Minibinder variants against a Patescibacteria pyrrolidone-carboxylate peptidase

The target is pyrrolidone-carboxylate peptidase from the Patescibacteria group, and the chain shown may be one domain of it. Enzymes of this family remove pyroglutamate from the N-terminus of peptides.

Target sequence: MILIYAFSNQWGTNISRRVYSDLQRYLPQSLGINYQVIFGHPRTFANKYIKNDEYDLIVGLGDFYGEGEKIRIETIARNVYGKESIYPLAPIKIELSLPEIEMYEPKLFEITENMGTYNCNWIAFETQLVINRKGLETKNLFLHLPKRGNSKFLAKNIADLIEANQMLK

Starting minibinder, 71 residues: SLEDEEERLYFAIDDLDDPLQKARRALEEAESSGSSAAEELRRIIAILLTIITILWKRLKEVEAMIAIQNQ

This is the structural model for those sequences.
């Protein structure tokens, strides 16, 4: 089972929400994907969807601010929300259990190790803690998207990445 | 093209949402502290919402036109 979630502004106009919508058009219905939108802090979402269900693949979509045109494949989440730890007794950082990514276009994707200190980092950290605590084989893929990207182009390339991963399983 | 206009509208709304959210957070702080800035912040928020609403309505018109074009 696949979960795809996106952070959304209230208008649905940010790049992650637009890519989320385009993915629903490009990915086959036969994959049985659970699609969800997050508004604001992801704690309620995590309680409902991350802690209560098991997935083969979780794909998170968030916007990044700043310059850059590539999709960022995040590899590390940190035990921080703003200036405080998420859980004082948890590790300082945690490696995300990435899917096998054999065919990504390096002009379009880059590997990054800093996903910020707020909502995107929070949900990635929380998700990986659940995976590790339960000993799950779940893959945890978080993609930060360039705010000025073309949503259809980004979504097509992300759909290809997801489908390639499904074929390798 | 209609698709180019749709994209420009997405960017315009997204660019206005950032200052809108900053103004909303500032208003929360001003109201909780009793600051006299609250009235000006309400005015700024109202202006931003008016502009975003106009752009959002145009976006929905453009999306409808694209749907007809693709039939």
């Amino acid at each position: 089972m696949i979960l795809i979630y996106a952070f959304s502004n209230q208008w649905g106009t940010n790049i992650s929400r637009r890519v989320y919508s385009d993915l629903q058009r490009y990915l086959p219905q036969s994959l049985g994907i659970n699609y969800q939108v997050i508004f604001g802090h992801p704690r309620t979402f995590a309680n409902k969807y991350i802690k209560n269900d098991e997935y083969d693949l979780i794909v998170g979509l968030g916007d990044f601010y700043g310059e850059g045109e590539k999709i960022r494949i995040e590899t590390i989440a940190r035990n921080v929300y703003g200036k405080e730890s998420i859980y004082p007794l948890a590790p300082i950082k945690i490696e995300l259990s990435l899917p096998e990514i054999e065919m990504y276009e390096p002009k379009l994707f880059e590997i990054t190790e800093n996903m910020g200190t707020y909502n995107c980092n929070w949900i990635a950290f929380e998700t990986q803690l659940v995976i590790n605590r339960k000993g799950l084989e779940t893959k945890n893929l978080f993609l930060h998207l360039p705010k000025r990207g073309n949503s259809k182009f980004l979504a097509k390339n992300i759909a290809d990445l997801i489908e390639a991963n499904q074929m390798l399983k | 093209s209609l698709e180019d206009e749709e994209e420009r509208l997405y960017f315009a709304i997204d660019d206005l949402d950032d200052p809108l959210q900053k103004a909303r957070r500032a208003l929360e702080e001003a109201e909780s502290s009793g600051s006299s800035a609250a009235e000006e912040l309400r005015r700024i928020i109202a202006i931003l919402l008016t502009i975003i609403t106009i752009l959002w309505k145009r976006l929905k018109e453009v999306e409808a036109m694209i749907a007809i074009q693709n039939q």

No laboratory measurements stand behind this account: the structures and the effects on binding are all computational predictions.

The site on the target is built mostly from loops. One stretch carries Asn9, Trp11, Thr13 and Asn14, with Arg18 following in a helix; another carries Lys147, Arg148, Gly149 and Asn150. Asp63, on a strand, and Tyr65, in a loop, lie nearby. The surface therefore offers a large aromatic ring, several polar groups and a cluster of positive charge.

The starting binder meets it with two helices. On helix 1, Tyr10, Phe11, Ile13, Asp14, Asp15 and Asp17 face the target, with the three aspartates supplying negative charge. On helix 2, Leu49, Ile52 and Trp56 gather around the target's Trp11.

1. The first variant combines Phe11Ile + Arg24Glu, both on helix 1. Phe11 lies against the target's Arg148, and Arg24 hydrogen-bonds to the target's Gln10. The pair ranks lower than the starting design, which remains the running best. Ile11 makes only light contact with the target's Arg18 and Arg148, and Glu24 grazes Gln10, although the binder's Glu7 gains a salt bridge with Arg18. Losing the broad aromatic face over Arg148 may contribute, but the two replacements are not separated.

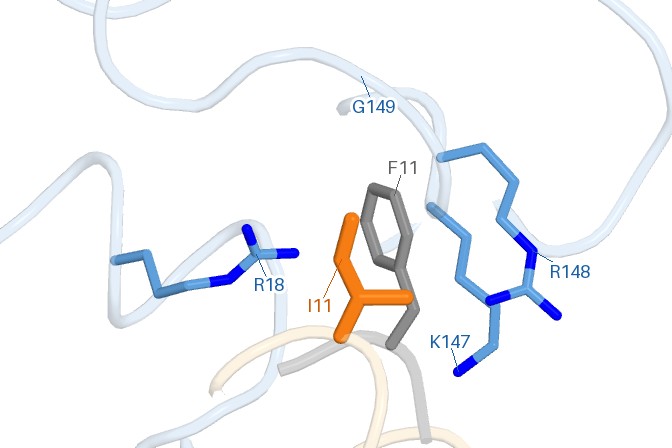
Close-up of Phe11Ile, with the old side chain gray, the new one orange, and the target's Arg18, Lys147, Arg148 and Gly149 blue. Dashes in these pictures mark polar contacts in a single prediction; the discussion ignores those that don't recur across predictions.

2. Next comes Ile52Gln, on helix 2, where Ile52 rests against the target's Trp11. This variant underperforms the running best in silico, and the replacement is dropped. Gln52 still touches Trp11 and even hydrogen-bonds to it, but the modelled pose shifts: the binder's Asp17 moves from packing against Trp11 toward the target's Asn9, and Arg24 loses its hydrogen bond to Gln10. A likely reason is that a polar amide suits this greasy spot less well than isoleucine.

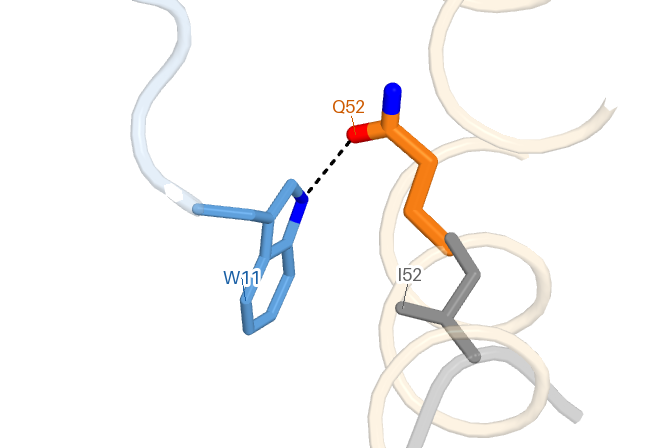
Close-up of Ile52Gln beside the target's Trp11.

3. Thr53Ile + Trp56Phe changes two neighbors on helix 2. Thr53 has no steady contact with the target, whereas Trp56 stacks its bulk against the target's Trp11. Together they are predicted to be beneficial, and both are carried forward in a new running best. Phe56 keeps the contact with Trp11, and Ile53 now brushes it too. A smaller aromatic ring plus extra hydrophobic surface may fit better around Trp11, though the pair does not show which change matters.

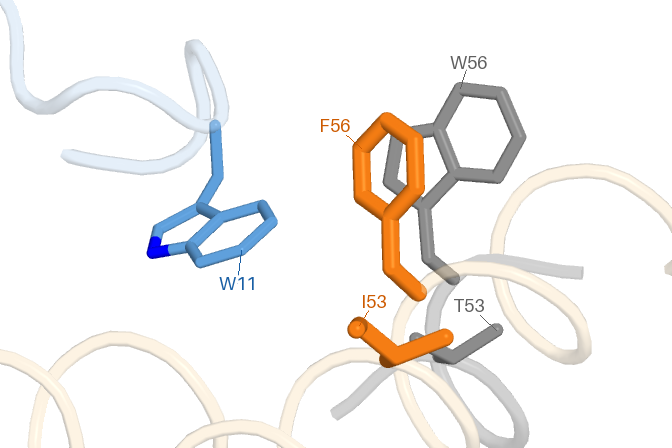
Close-up of Trp56Phe and Thr53Ile beside the target's Trp11.

4. In Leu59Ile, farther along helix 2, the original leucine makes light contact with the target's Thr13. The variant is predicted to bind more weakly than the running best, so Leu59 stays. Ile59 has no steady contact, yet the binder's Glu7 gains a salt bridge with the target's Arg18 and a hydrogen bond to the backbone of Ser151, while Asp14 reaches Thr13. The contacts do not explain the lower rank beyond the small loss at position 59 itself.

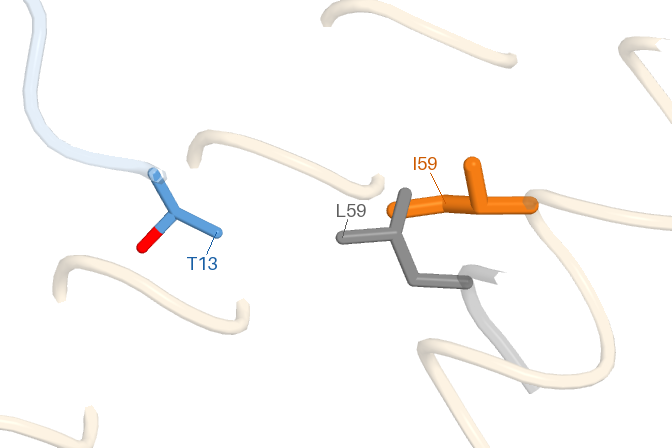
Close-up of Leu59Ile near the target's Thr13.

5. Ile52Met + Phe56Val alters two helix 2 residues that both lie against the target's Trp11. The double replacement is predicted to be deleterious and is not kept. Met52 and Val56 each still touch Trp11, but on helix 1 the binder's Asp14 loses its hydrogen bond to the target's Asn9 and its contact with Asn14. Valine offers no aromatic ring to Trp11, which may be part of the cause; the share owed to methionine cannot be told.

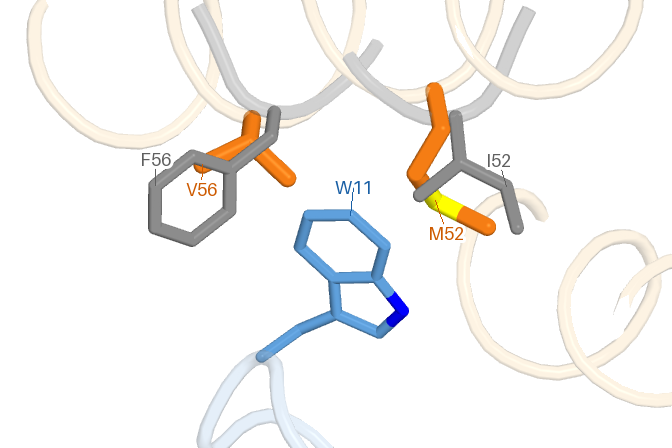
Close-up of Phe56Val and Ile52Met beside the target's Trp11.

6. Asp17Gly falls on helix 1, where Asp17 hydrogen-bonds to the target's Trp11 and lies against it. The variant ranks far lower than the running best, and Asp17 is retained. The model no longer settles on a trustworthy placement of the binder, so the new contacts cannot be read. Glycine has no side chain to replace the aspartate's interactions, which probably accounts for at least some of the damage.

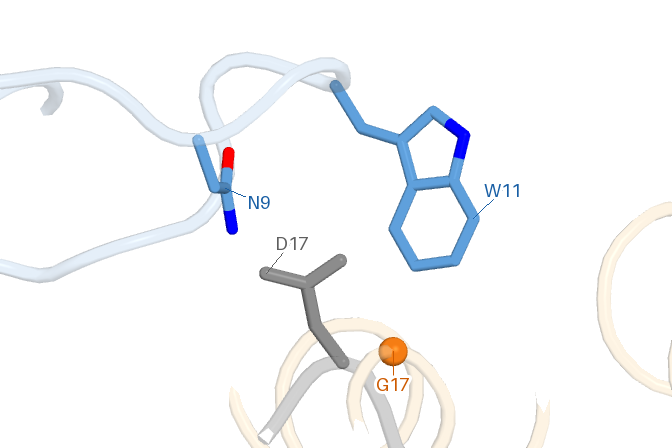
Close-up of Asp17Gly with the target's Asn9 and Trp11.

7. Ile13Leu is a subtle swap on helix 1, at a residue that touches both Trp11 and Thr13 of the target. Even so, it is predicted to be damaging, and Ile13 stays. Leu13 keeps Thr13 but loses Trp11, and the binder's Asp17 and Leu49 lose their contacts with Trp11 as well. Asp14 gains a salt bridge with the target's Lys147 and a hydrogen bond from its backbone to Thr13. The two side chains are equally greasy but branch differently, so shape against Trp11 is the likelier issue.

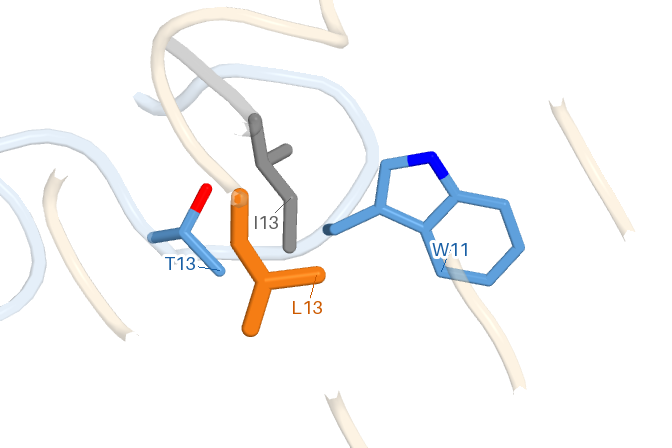
Close-up of Ile13Leu with the target's Trp11 and Thr13.

8. With Tyr10Asn, a large aromatic residue on helix 1 gives way to a small polar one. Tyr10 lies against the target's Thr13 and Arg18. The variant outperforms the running best in silico and takes its place, so Asn10 is carried forward. Asn10 touches the same two residues, and the binder's Asp14 now forms a salt bridge with the target's Lys147. A compact polar side chain may simply sit more comfortably beside Thr13 and Arg18.

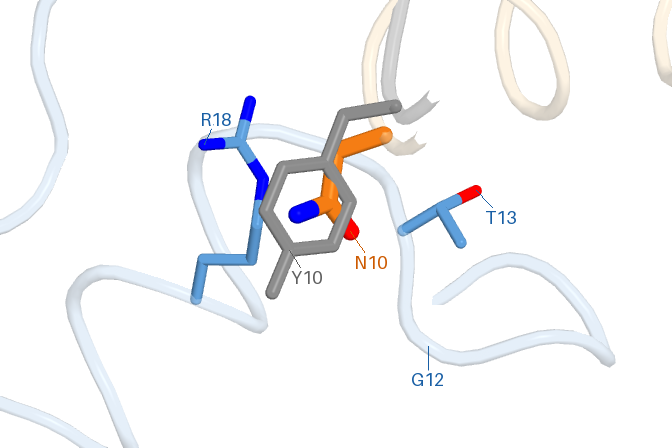
Close-up of Tyr10Asn with the target's Gly12, Thr13 and Arg18.

9. Asp14Glu + Asp18Ser changes two acidic positions on helix 1. Asp14 hydrogen-bonds to the target's Asn9, pairs with Lys147, touches Asn14 and, through its backbone, hydrogen-bonds to Thr13; it also sits near the like-charged Asp63. Asp18 only grazes the target's Tyr65. The pair ranks lower, and neither change is kept. Glu14 still lies against Asn14 and Lys147 but has neither the hydrogen bonds nor the salt bridge, while Ser18 has no steady contact. The longer acid may place its charge poorly, though this variant cannot separate the two effects.

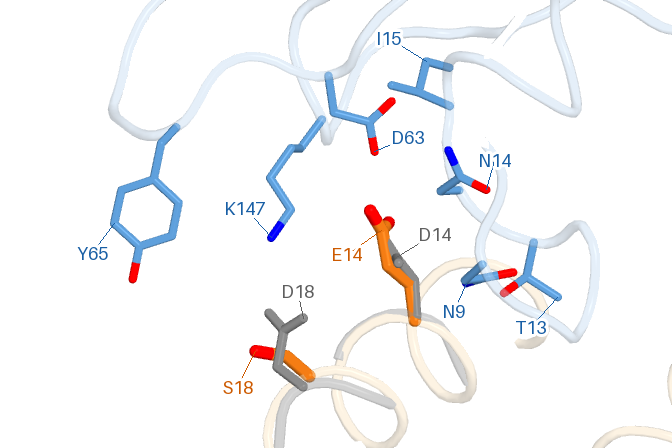
Close-up of Asp14Glu and Asp18Ser with the target's Asn9, Thr13, Asn14, Ile15, Asp63, Tyr65 and Lys147.

10. Pro19Leu lies on helix 1, at a residue with no steady contact with the target. It is predicted to be advantageous, and Leu19 joins the running best. The new leucine does not touch the target either. Nearby, the binder's Asp18 gains a salt bridge with the target's Lys147, while Leu49 loses its contact with Trp11. Leucine is far more at home in a helix than proline, so the benefit may come through the binder's own structure.

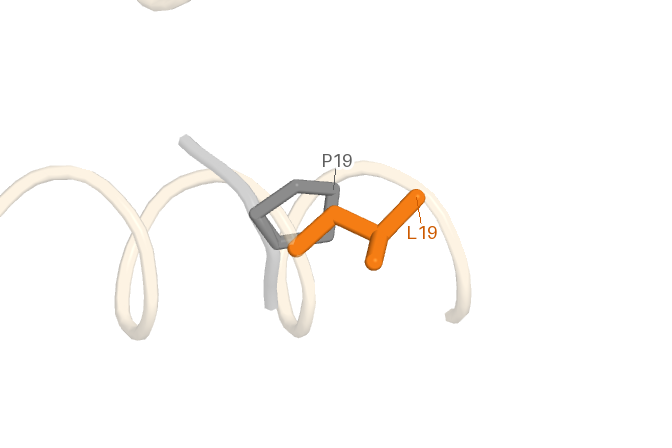
Close-up of Pro19Leu, where no target residue is close enough to be drawn.

11. Asn10Glu puts a negative charge on helix 1 where Asn10 rests against the target's Thr13 and Arg18. This variant is predicted to bind more weakly than the running best, and Asn10 stays. Glu10 keeps both contacts and adds a salt bridge with Arg18, and the binder's Phe11 also reaches Arg18. On paper that looks like a gain; the contacts do not explain why the rank falls.

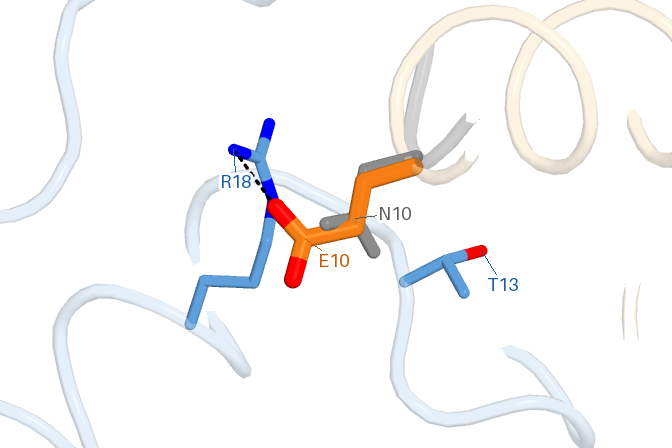
Close-up of Asn10Glu with the target's Thr13 and Arg18.

12. Asn10Tyr + Ser36Pro joins a helix 1 contact residue, again touching Thr13 and Arg18, with a helix 2 residue that has no steady contact. The combination ranks far lower and is set aside. Tyr10 touches the same two target residues as Asn10, and Pro36 remains away from the interface. Proline is a poor helix former and the tyrosine is bulkier, but this pair alone cannot say which does the harm.

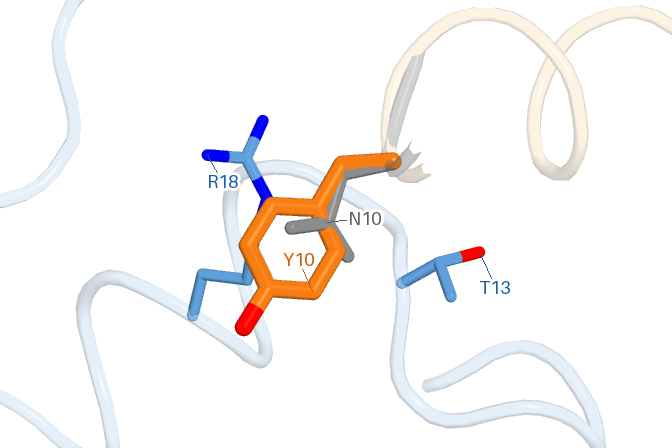
Close-up of Asn10Tyr with the target's Thr13 and Arg18.

13. Asp17Thr returns to the helix 1 aspartate that hydrogen-bonds to the target's Trp11 and lies against it. In silico it underperforms the running best by a wide margin, and Asp17 remains. Thr17 touches Asn9 and Trp11, but the hydrogen bond is gone. Contact without the acid's polar interaction seems not to be enough.

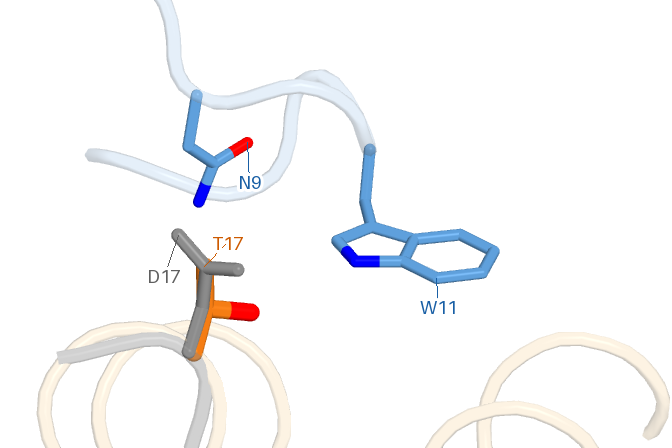
Close-up of Asp17Thr with the target's Asn9 and Trp11.

14. In Asp14Pro, the helix 1 residue being replaced hydrogen-bonds to the target's Asn9, forms a salt bridge with Lys147 and touches Asn14, with Asp63 close by. The change is predicted to be severely damaging, so Asp14 stays. Pro14 touches Thr13 and Asn14 only. The binder's Asp15 picks up a salt bridge with Lys147 and Phe56 reaches Thr13, while Asn10 loses Thr13. Losing the aspartate's charge and hydrogen bond is the probable reason.

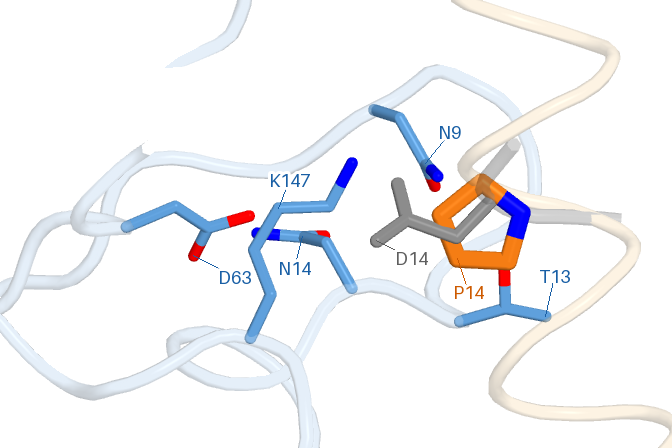
Close-up of Asp14Pro with the target's Asn9, Thr13, Asn14, Asp63 and Lys147.

15. Asp17Leu substitutes a greasy side chain for the helix 1 acid that hydrogen-bonds to, and rests on, the target's Trp11. It is predicted to bind far more weakly, and the running best is unchanged. Leu17 lies against Asn9 and Trp11, and new salt bridges link the binder's Glu6 to the target's Lys152 and Asp15 to Lys147, but Ile13 loses Trp11. As with threonine, the missing hydrogen bond is a plausible cause.

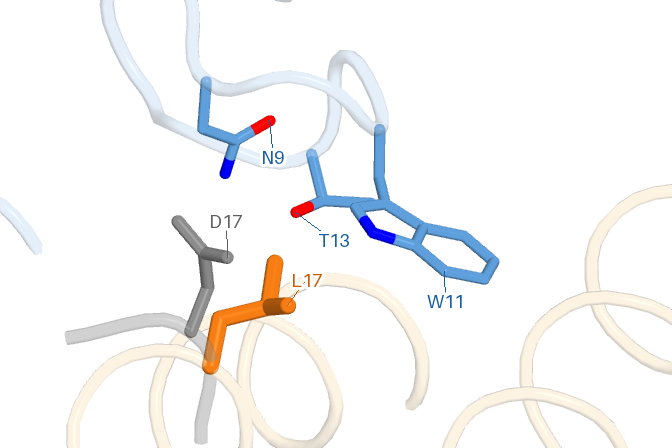
Close-up of Asp17Leu with the target's Asn9, Trp11 and Thr13.

16. Asn10Tyr now appears alone on helix 1, replacing the asparagine that touches the target's Thr13 and Arg18. It ranks far lower than the running best, and Asn10 is kept. Tyr10 touches the same two residues, with no other contact change, so the contacts do not account for the drop; the tyrosine's bulk may be a poorer fit. The result also shows that this replacement is harmful in the model without Ser36Pro.

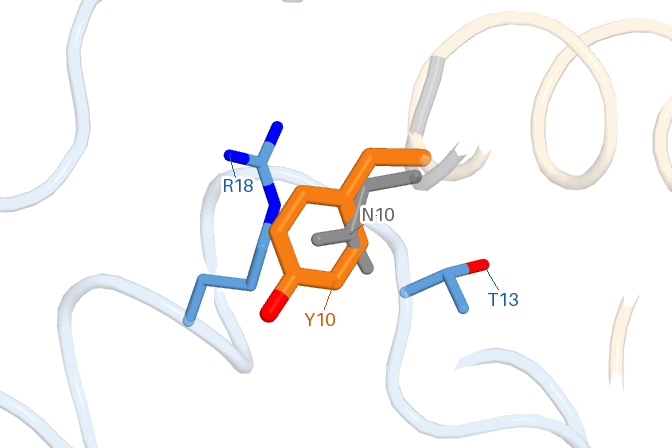
Close-up of Asn10Tyr on its own, with the target's Thr13 and Arg18.

17. Phe56Glu puts an acid on helix 2 where Phe56 lies against the target's Trp11. The variant is predicted to be strongly deleterious, and Phe56 stays. No reliable placement of the binder emerges from the model, so its contacts cannot be interpreted. A charged side chain is an unlikely substitute for an aromatic ring beside tryptophan.

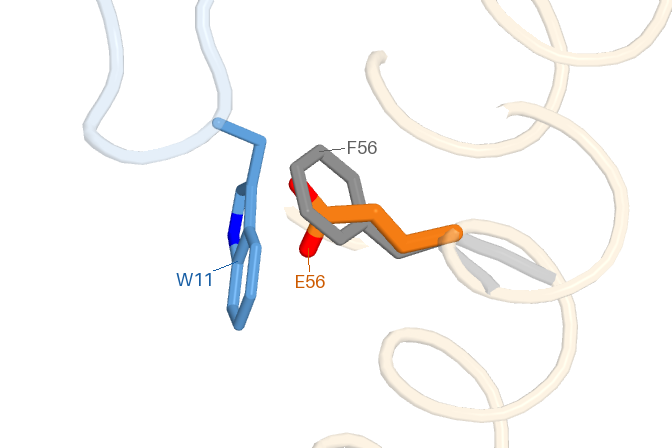
Close-up of Phe56Glu beside the target's Trp11, with the variant laid onto the earlier design's pose.

18. Asp14Glu comes alone this time, on helix 1, replacing the aspartate that hydrogen-bonds to the target's Asn9, pairs with Lys147 and touches Asn14. It ranks far below the running best and is not adopted. Glu14 touches Asn14 and Lys147 and stays near the like-charged Asp63, but the hydrogen bond and salt bridge disappear. Charge alone is apparently not sufficient; the acid's length seems to matter too.

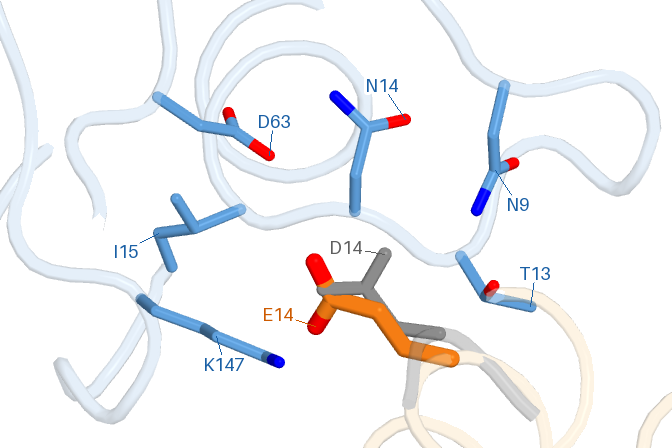
Close-up of Asp14Glu on its own, with the target's Asn9, Thr13, Asn14, Ile15, Asp63 and Lys147.

19. Phe11Lys + Asp14Tyr replaces two helix 1 contacts: Phe11 against the target's Arg148, and Asp14 with its links to Asn9, Asn14 and Lys147. The pair is predicted to be highly damaging, and neither replacement is retained. Lys11 makes light contact with Arg18, Arg148 and Gly149. Tyr14 touches Thr13, Asn14, Ile15, Tyr65 and Lys147, and hydrogen-bonds to Asp63 and, through its backbone, to Thr13; the binder's Asp15 also pairs with Lys147. Placing lysine near two arginines is probably unfavorable, but the effects remain joined.

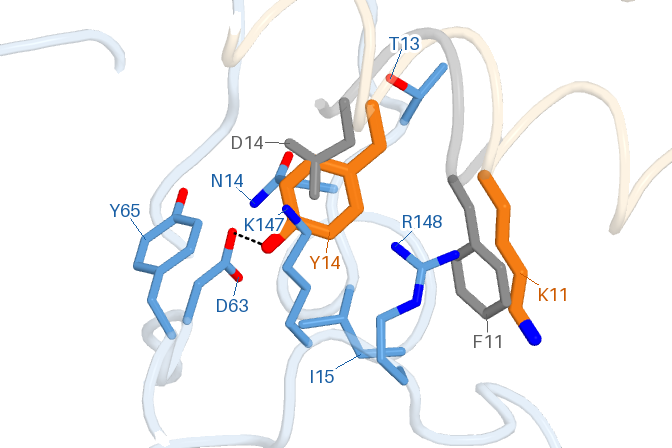
Close-up of Asp14Tyr and Phe11Lys with the target's Thr13, Asn14, Ile15, Asp63, Tyr65, Lys147 and Arg148.

The overall best is therefore the starting design with Tyr10Asn + Pro19Leu + Thr53Ile + Trp56Phe. It ranks far higher than the start, and its modelled interface is confident.

Final binder sequence: SLEDEEERLNFAIDDLDDLLQKARRALEEAESSGSSAAEELRRIIAILLTIIIILFKRLKEVEAMIAIQNQ

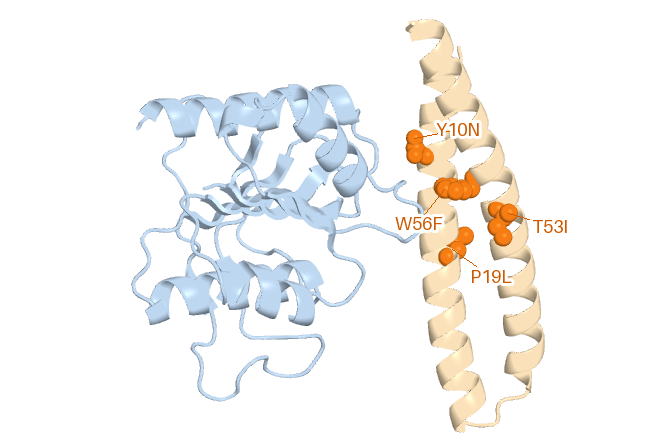
The whole final complex, with the target pale blue, the binder pale orange, and the side chains that differ from the start shown as orange spheres.

What this target wants from a binder, as far as the predictions go, is a greasy patch around its Trp11 flanked by precisely placed acids. On helix 2, they favor isoleucine at 52 and an aromatic at 56. Phenylalanine entered at 56 alongside Thr53Ile, so its own benefit is unproven, but glutamate there is strongly disfavored. On helix 1, isoleucine is preferred over leucine at 13.

The clearest demand is for aspartate at 14 and 17. Glycine, threonine and leucine all fare far worse at 17; at 14, so do glutamate and proline individually, and tyrosine in a pair. Asp15 and Asp18 also face the target's positive charges in the final model, but neither was changed on its own. Position 10 favors small, polar asparagine over tyrosine or glutamate. Phenylalanine at 11 looks worth keeping against Arg148, with some doubt, because both of its replacements came in pairs.

Two cautions follow. More contacts do not guarantee a better prediction: Glu10 gained a salt bridge and still ranked lower. And residues away from the target can matter, as Pro19Leu suggests, so the predictions favor attending to the helices themselves as well as the surface they present.